# Fitting a nanobody to an aromatic, acidic patch

Aromatic rings and carboxylates ask different things of a binder. A ring needs a close-fitting surface to cover it, while a carboxylate needs a polar partner to make up for the water it loses. The site considered here, on a gamma-glutamylcyclotransferase family protein from Spirosomataceae, presents both, largely on loops and helices. The binding effects described below come from computation rather than experiment, as do the structures.

Target sequence: MEKLYNLFTYGTLMQGFDNPYARKLRLSANYIGKGYFNGKLFRVEWYPGALYEPDAPTRVHGEIYQLNSLEILNELDEYEDVLEDEAASLYVRKVVPVRCSQELVRDSQEVIIPCWAYLYNQPVTDLPLIENGYFKTTP

Starting nanobody: EVQLVESGGGLVQPGGSLRLSCAASGGDSSLSYNGWFRQAPGKEREFVAAIRAGVDYTAYADSVKGRFTISADNSKNTAYLQMNSLKPEDTAVYYCAKLKGPRRYDWGQGTLVTVSS

The predicted pose of the binder on its target:
Amino acid sequence: MEKLYNLFTYGTLMQGFDNPYARKLRLSANYIGKGYFNGKLFRVEWYPGALYEPDAPTRVHGEIYQLNSLEILNELDEYEDVLEDEAASLYVRKVVPVRCSQELVRDSQEVIIPCWAYLYNQPVTDLPLIENGYFKTTP
Amino acid sequence: EVQLVESGGGLVQPGGSLRLSCAASGGDSSLSYNGWFRQAPGKEREFVAAIRAGVDYTAYADSVKGRFTISADNSKNTAYLQMNSLKPEDTAVYYCAKLKGPRRYDWGQGTLVTVSS
Repeated sequence: MEKLYNLFTYGTLMQGFDNPYARKLRLSANYIGKGYFNGKLFRVEWYPGALYEPDAPTRVHGEIYQLNSLEILNELDEYEDVLEDEAASLYVRKVVPVRCSQELVRDSQEVIIPCWAYLYNQPVTDLPLIENGYFKTTP
Repeated sequence: EVQLVESGGGLVQPGGSLRLSCAASGGDSSLSYNGWFRQAPGKEREFVAAIRAGVDYTAYADSVKGRFTISADNSKNTAYLQMNSLKPEDTAVYYCAKLKGPRRYDWGQGTLVTVSS
């Protein structure tokens, strides 16, 4: 089983967020670029939550990092409230196919990169959908 | 260690207004991300509003959108919640929070808001 060093972030771990875990990620990984996966992005209070849904007409946009070490995943799991009891966890860490947006709308140049992602693991029934799939990170 | 002190709570009639303040001091008193939560008697604490200081980013719970306005003064390390058109269901203890991550907060002690005739 090969280890996976790619991480996709779509929320408060992206560039432009100033918290200790986002800062540590930037110091412990190489930024690869922007990408997306098919799914739905919701607003959960002040942070977002995404579901991976390969047949969804919507996308979840974010940033791809190549981790220098898998050790940081233990700290990020804590940040995202990933628990031993999966049902109680706020997020679960899963592998998703991320499409790299380095060259937009270029079939011959689109690359699919398997990445770890923190998927929201609580009910979304009454949460607002972020239809364009971008969590706002305005400076 | 950072300390958050809320003020401005009190008794107000339905339709009235109150302005809450949250002053940060000590430790890391920066309010880079801050917000307000509230807890009514017998209920779980719920999100009210959040702001990222220094940029144009705000978020509101649907139940308060259009009636409440969050703001911040970076030079004073102070956040504000302007509450207009208050309803009895807005009665709660209001808590200021420094937002460090999902479910990772530094909390103030709270200020009581009672909306009653």

Numbering runs sequentially along each chain and follows no antibody scheme. Initially, the binder's framework F47, CDR2 A50 and A59, and CDR3 L99 and Y105 gather around target W46, while CDR3 arginines pair with target E78 and D81. A script picks substitutions in the binder, and each trial is compared with the incumbent, the best design so far.

## 1. Y57Q and P102I

The calculation disfavors Y57Q with P102I. In the incumbent, CDR2's Y57 hydrogen-bonds to the backbone of target W46, and CDR3's P102 rests against target Y47, Y79 and Y91. The variant cannot be placed reliably. Losing either the tyrosine's reach or the proline's backbone constraint could be responsible.

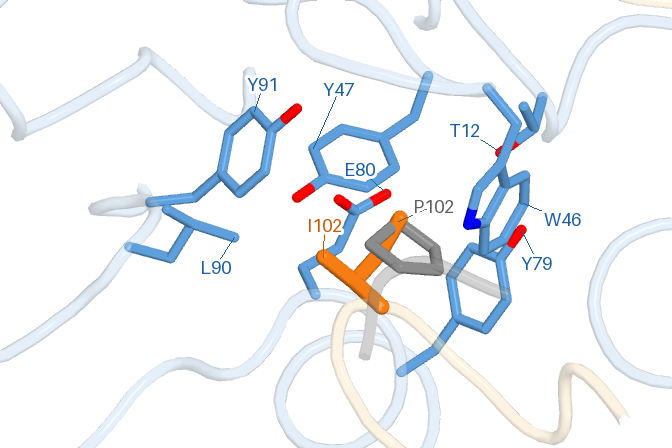
P102I beside target W46, Y47, Y79 and Y91, with the old side chain gray, the new one orange and target residues blue. The close-ups each come from a single predicted structure, whose polar contacts are dashed; the text follows the consensus of the predictions, so the two can differ.

## 2. P102M and Y105L

Predicted affinity falls sharply with P102M and Y105L. Binder Y105 normally both packs against and hydrogen-bonds to target W46, and leucine has no polar group to keep that bond. Methionine, meanwhile, puts a flexible chain in place of a compact ring. No trustworthy pose emerges to help divide the blame.

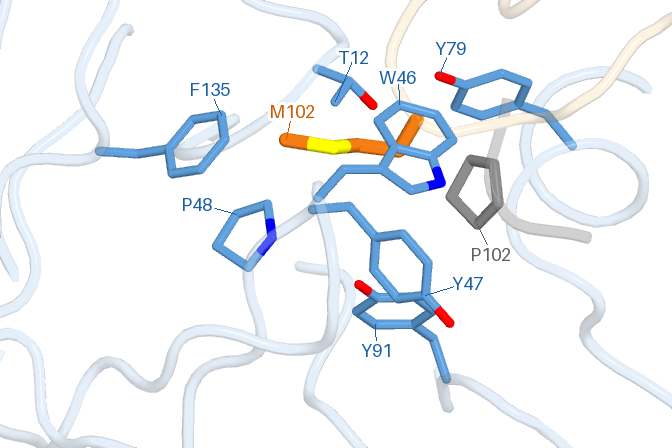
P102M laid onto the earlier design's pose, near target W46, Y47, Y79 and Y91.

## 3. S32R and R104Y

Together, S32R and R104Y are predicted to be strongly deleterious. CDR1's S32 only grazes target D18, but CDR3's R104 forms a salt bridge with target E78, bonds to its backbone and lies against target Y79. Tyrosine cannot supply that positive charge, a plausible cost, although the variant's placement is uncertain.

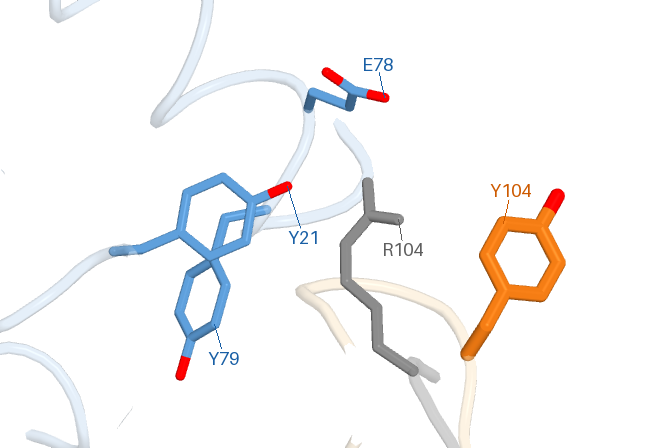
R104Y superimposed on the earlier design's pose, with target Y21, E78 and Y79.

## 4. L99Y and R104S

Combining L99Y with R104S lowers predicted affinity. A larger ring replaces the binder leucine that touches target W46, while serine again removes the charge facing target E78. Crowding and lost ion pairing are both possible, but the modelled complex is too doubtful to distinguish them.

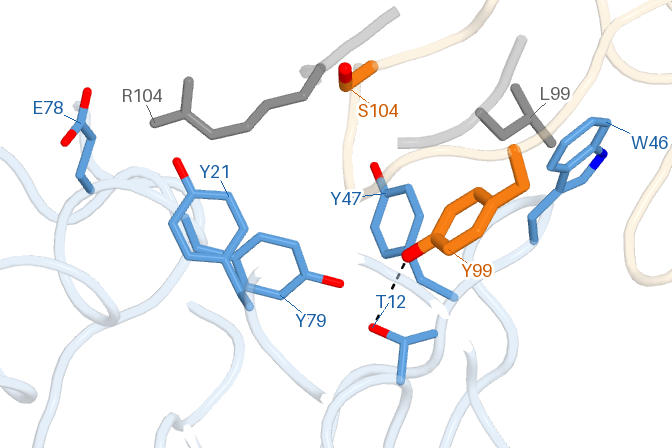
L99Y and R104S with target Y21, W46, Y47, E78 and Y79.

## 5. V55D and R103Y

V55D plus R103Y is heavily disfavored by the calculation, which settles on no dependable binding mode. CDR2's V55 makes only marginal contact with target T138. CDR3's R103 does much more, lying along target L90 and D81 and forming a salt bridge with the aspartate. Tyrosine offers surface for packing but no countercharge.

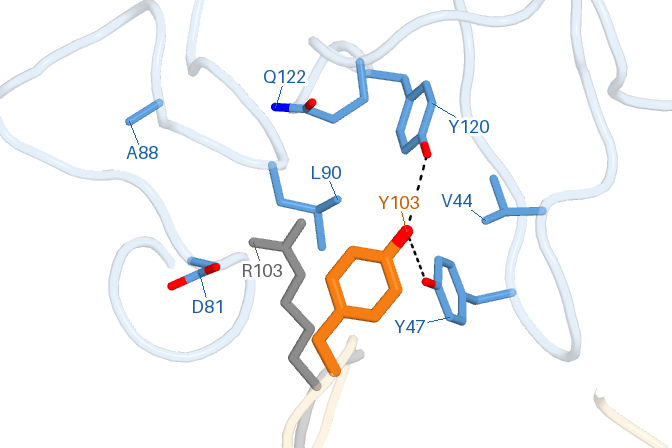
R103Y near target Y47, D81, A88 and L90.

## 6. D56L and R103L

A large drop in predicted affinity follows D56L and R103L. CDR2's D56 just brushes target T138, so losing the binder's salt bridge to target D81 seems the likelier cause. Both replacements of R103 are uncharged and leave the pose unresolved, though each comes with a second substitution.

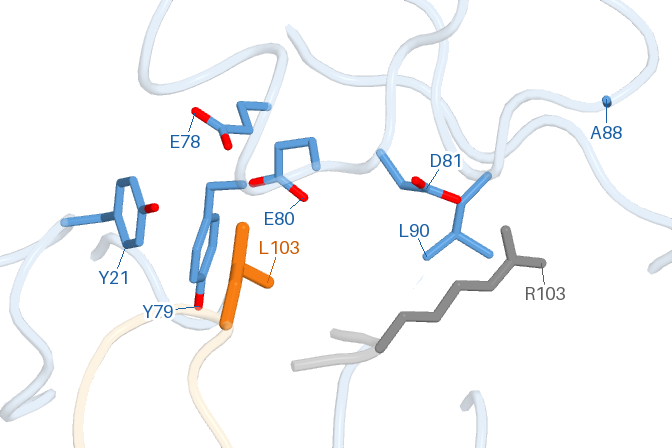
R103L overlaid on the earlier design's pose, beside target E80, D81, A88 and L90.

## 7. D56E and G101L

The pair D56E and G101L is predicted to be deleterious. The first lengthens a peripheral acid on the binder. The second adds a bulky side chain where CDR3's glycine skims target W46 and Y79. Leucine may be too large for that space, but there is no convincing pose to confirm this.

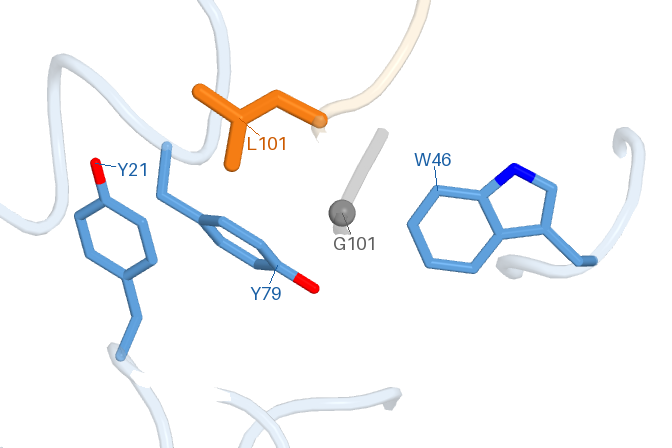
G101L with target Y21, W46 and Y79.

## 8. A59Q and L99T

With A59Q and L99T, predicted affinity falls steeply. Both original binder residues present nonpolar surface to target W46, and both replacements are more polar. This may spoil the covering of the indole ring, though the variant's own contacts cannot be established.

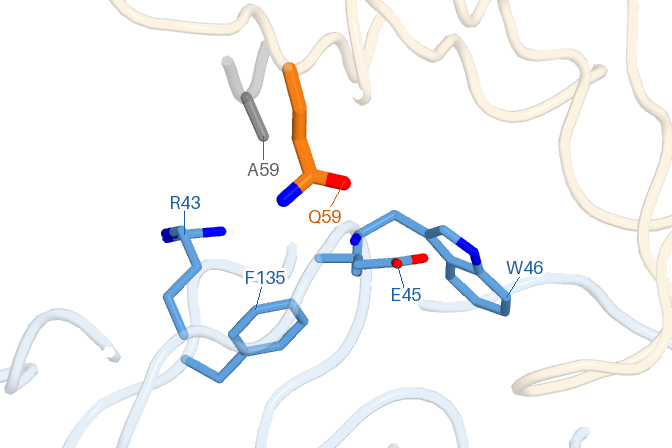
A59Q near target R43, E45, W46 and F135.

## 9. R52Q and G101S

R52Q with G101S is strongly favored by the calculation and becomes the incumbent. In CDR2, R52 hydrogen-bonds to the backbone of target G16, whereas Q52 bonds to the backbone of target D18 and packs against that residue. S101 turns glycine's glancing contact with target Y79 into real packing.

Elsewhere, binder Y57 gains contact with target F135, and binder P102 with target W46 and L90. Both loops appear to seat more closely, but neither substitution can be credited alone.

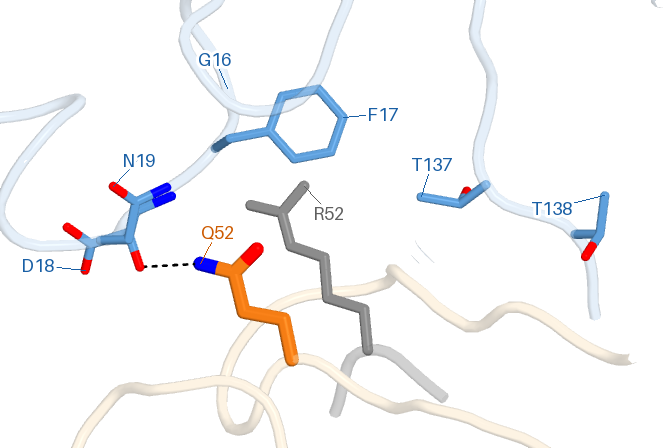
R52Q beside target G16, F17, D18 and N19.

## 10. Y33L and P102F

Adding Y33L and P102F is predicted to be highly deleterious. CDR1 loses a ring that lies against target W46, and phenylalanine replaces the binder proline nestled among target W46, Y47, Y79 and L90. Like the earlier variants with larger hydrophobic residues at 102, this one has no reliable pose. That suggests shape matters more there than added nonpolar surface.

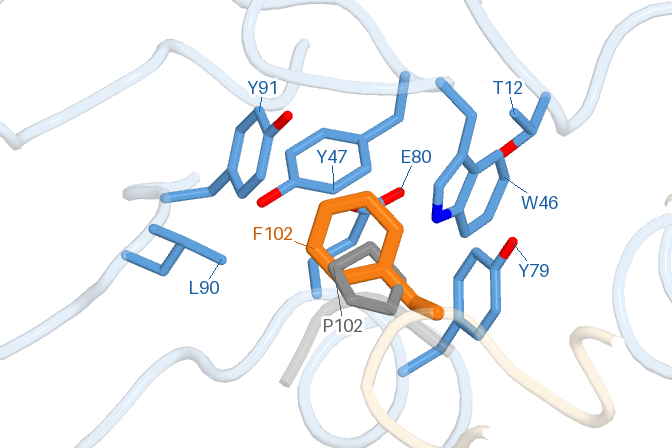
P102F among target W46, Y47, Y79, L90 and Y91.

## 11. K100R

K100R is predicted to be neutral, so the incumbent stays. At this CDR3 position, lysine and arginine alike sit at the fringe of target Y21 and Y79, and the charge is conserved. Binder Y57 picks up contact with target K136, to no evident advantage.

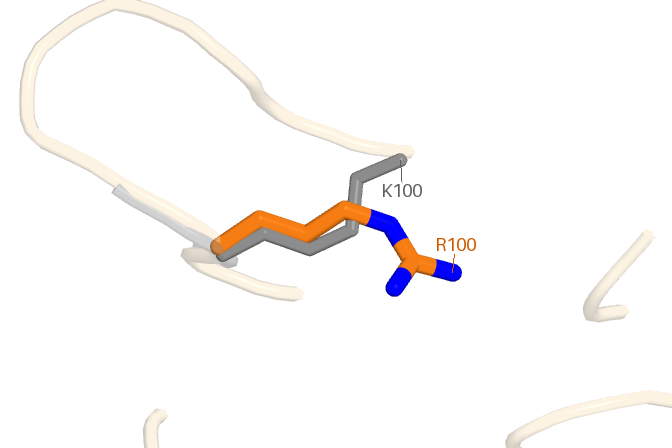
K100R, with no target residue close enough to be drawn.

## 12. D56E and A59R

The calculation strongly disfavors D56E with A59R. Binder position 56 stays peripheral, shifting from target T137 to T138. Binder A59 lightly touches target E45, W46 and T138, but arginine here presses against target R43, bringing like charges together. Binder R103 also loses its packing on target D81. Repulsion is a reasonable inference, and bulk may contribute, since the glutamine variant at 59 also fares poorly.

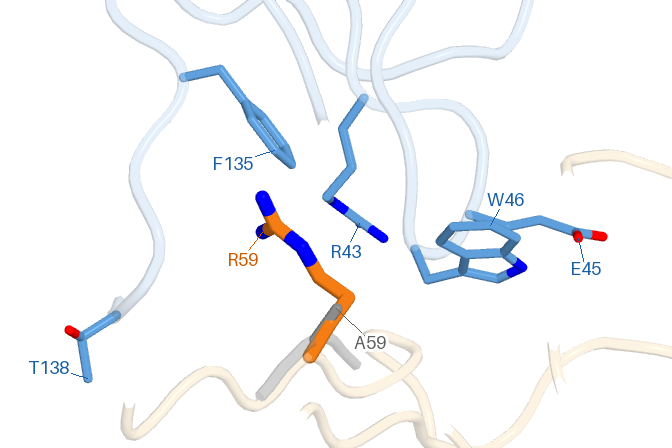
A59R with target R43, E45, W46 and T138.

## 13. G54S and K100Y

Predicted affinity rises with G54S and K100Y, and both are carried forward. CDR2's glycine has no persistent target contact, while serine just reaches target D18. Binder Y100, like lysine, hardly engages target Y21 and Y79. Binder V55 and Y57 gain packing on target F17 and K136 respectively, while binder Y105 gives up a hydrogen bond to target E45. CDR2 may settle better, but the direct contacts explain little.

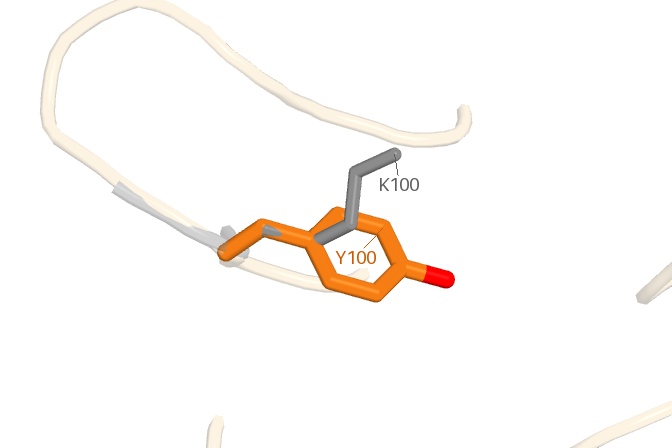
K100Y, which has no target residue near enough to show.

## 14. L99I

On its own, L99I is predicted to be beneficial and joins the incumbent. Both isomers pack against target W46. With isoleucine, binder A59 also packs on that ring again, while binder V55 loses a backbone hydrogen bond to target K136 and binder Y57 loses contact with the same lysine. Branching nearer the backbone may improve the fit. The poor result with threonine, also branched there but polar, hints that nonpolar character matters too.

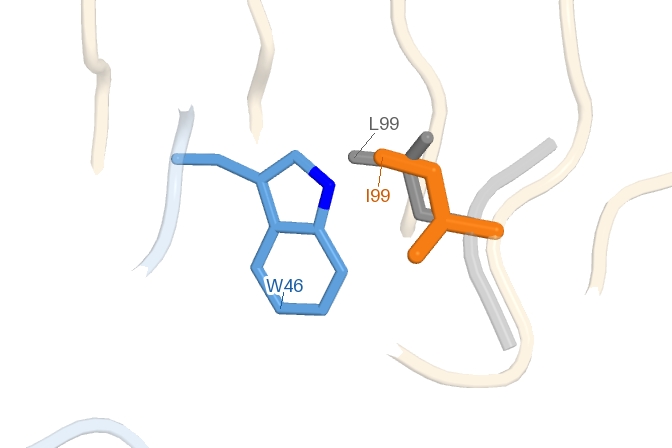
L99I next to target W46.

## 15. T58Y and Y105E

T58Y and Y105E bring a large fall in predicted affinity. CDR2 position 58 makes no lasting target contact as either residue. Binder Y105 hydrogen-bonds to target W46, whereas glutamate finds no steady partner and adds negative charge near an acidic surface. Binder Y33 also loses its packing on target N19, and binder S54 its hydrogen bond to target D18, suggesting a wider disturbance.

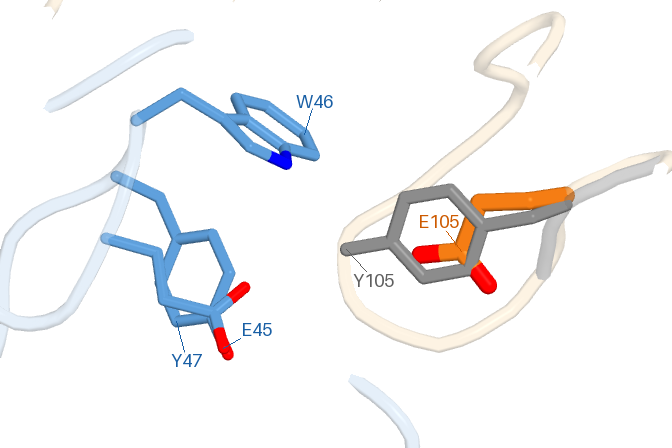
Y105E with target E45, W46 and Y47.

## The resulting design

The best design comes from trial 14 and carries R52Q, G54S, L99I, K100Y and G101S. Its interface is confidently modelled, and the calculation favors it strongly over the start.

Final nanobody: EVQLVESGGGLVQPGGSLRLSCAASGGDSSLSYNGWFRQAPGKEREFVAAIQASVDYTAYADSVKGRFTISADNSKNTAYLQMNSLKPEDTAVYYCAKIYSPRRYDWGQGTLVTVSS

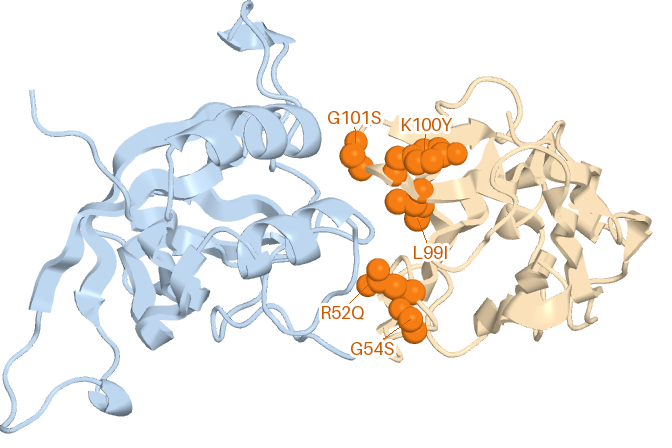
The final complex, with the target pale blue, the binder pale orange and side chains that differ from the start as orange spheres.

## What this target wants

The predictions favor a close, largely nonpolar enclosure for target W46. Binder Y33, F47, A50, A59, I99 and P102 pack around it, Y105 hydrogen-bonds to it, and Y57 bonds to its backbone while covering target F17 and F135. Isoleucine's advantage over leucine at 99 is the only gain traced to a single substitution.

In CDR3, they favor a small serine at 101 against target Y79, proline at 102 among the aromatic rings, and arginine at 103 to pair with target D81. Arginine also looks worth keeping at 104, although it ends up hydrogen-bonded to target Y21 instead of paired with E78. In CDR2, neutral polar Q52 and S54 suit target D18, with V55 against target F17. Binder position 100 appears more permissive.

The predictions discourage bulky residues at binder positions 59, 101 and 102, removal of either arginine at 103 or 104, and replacement of Y105. Extra positive charge facing target R43 also looks unwise, especially with binder K65 already nearby. These cautions rest on paired substitutions, so each is less certain than the outcome of the pair.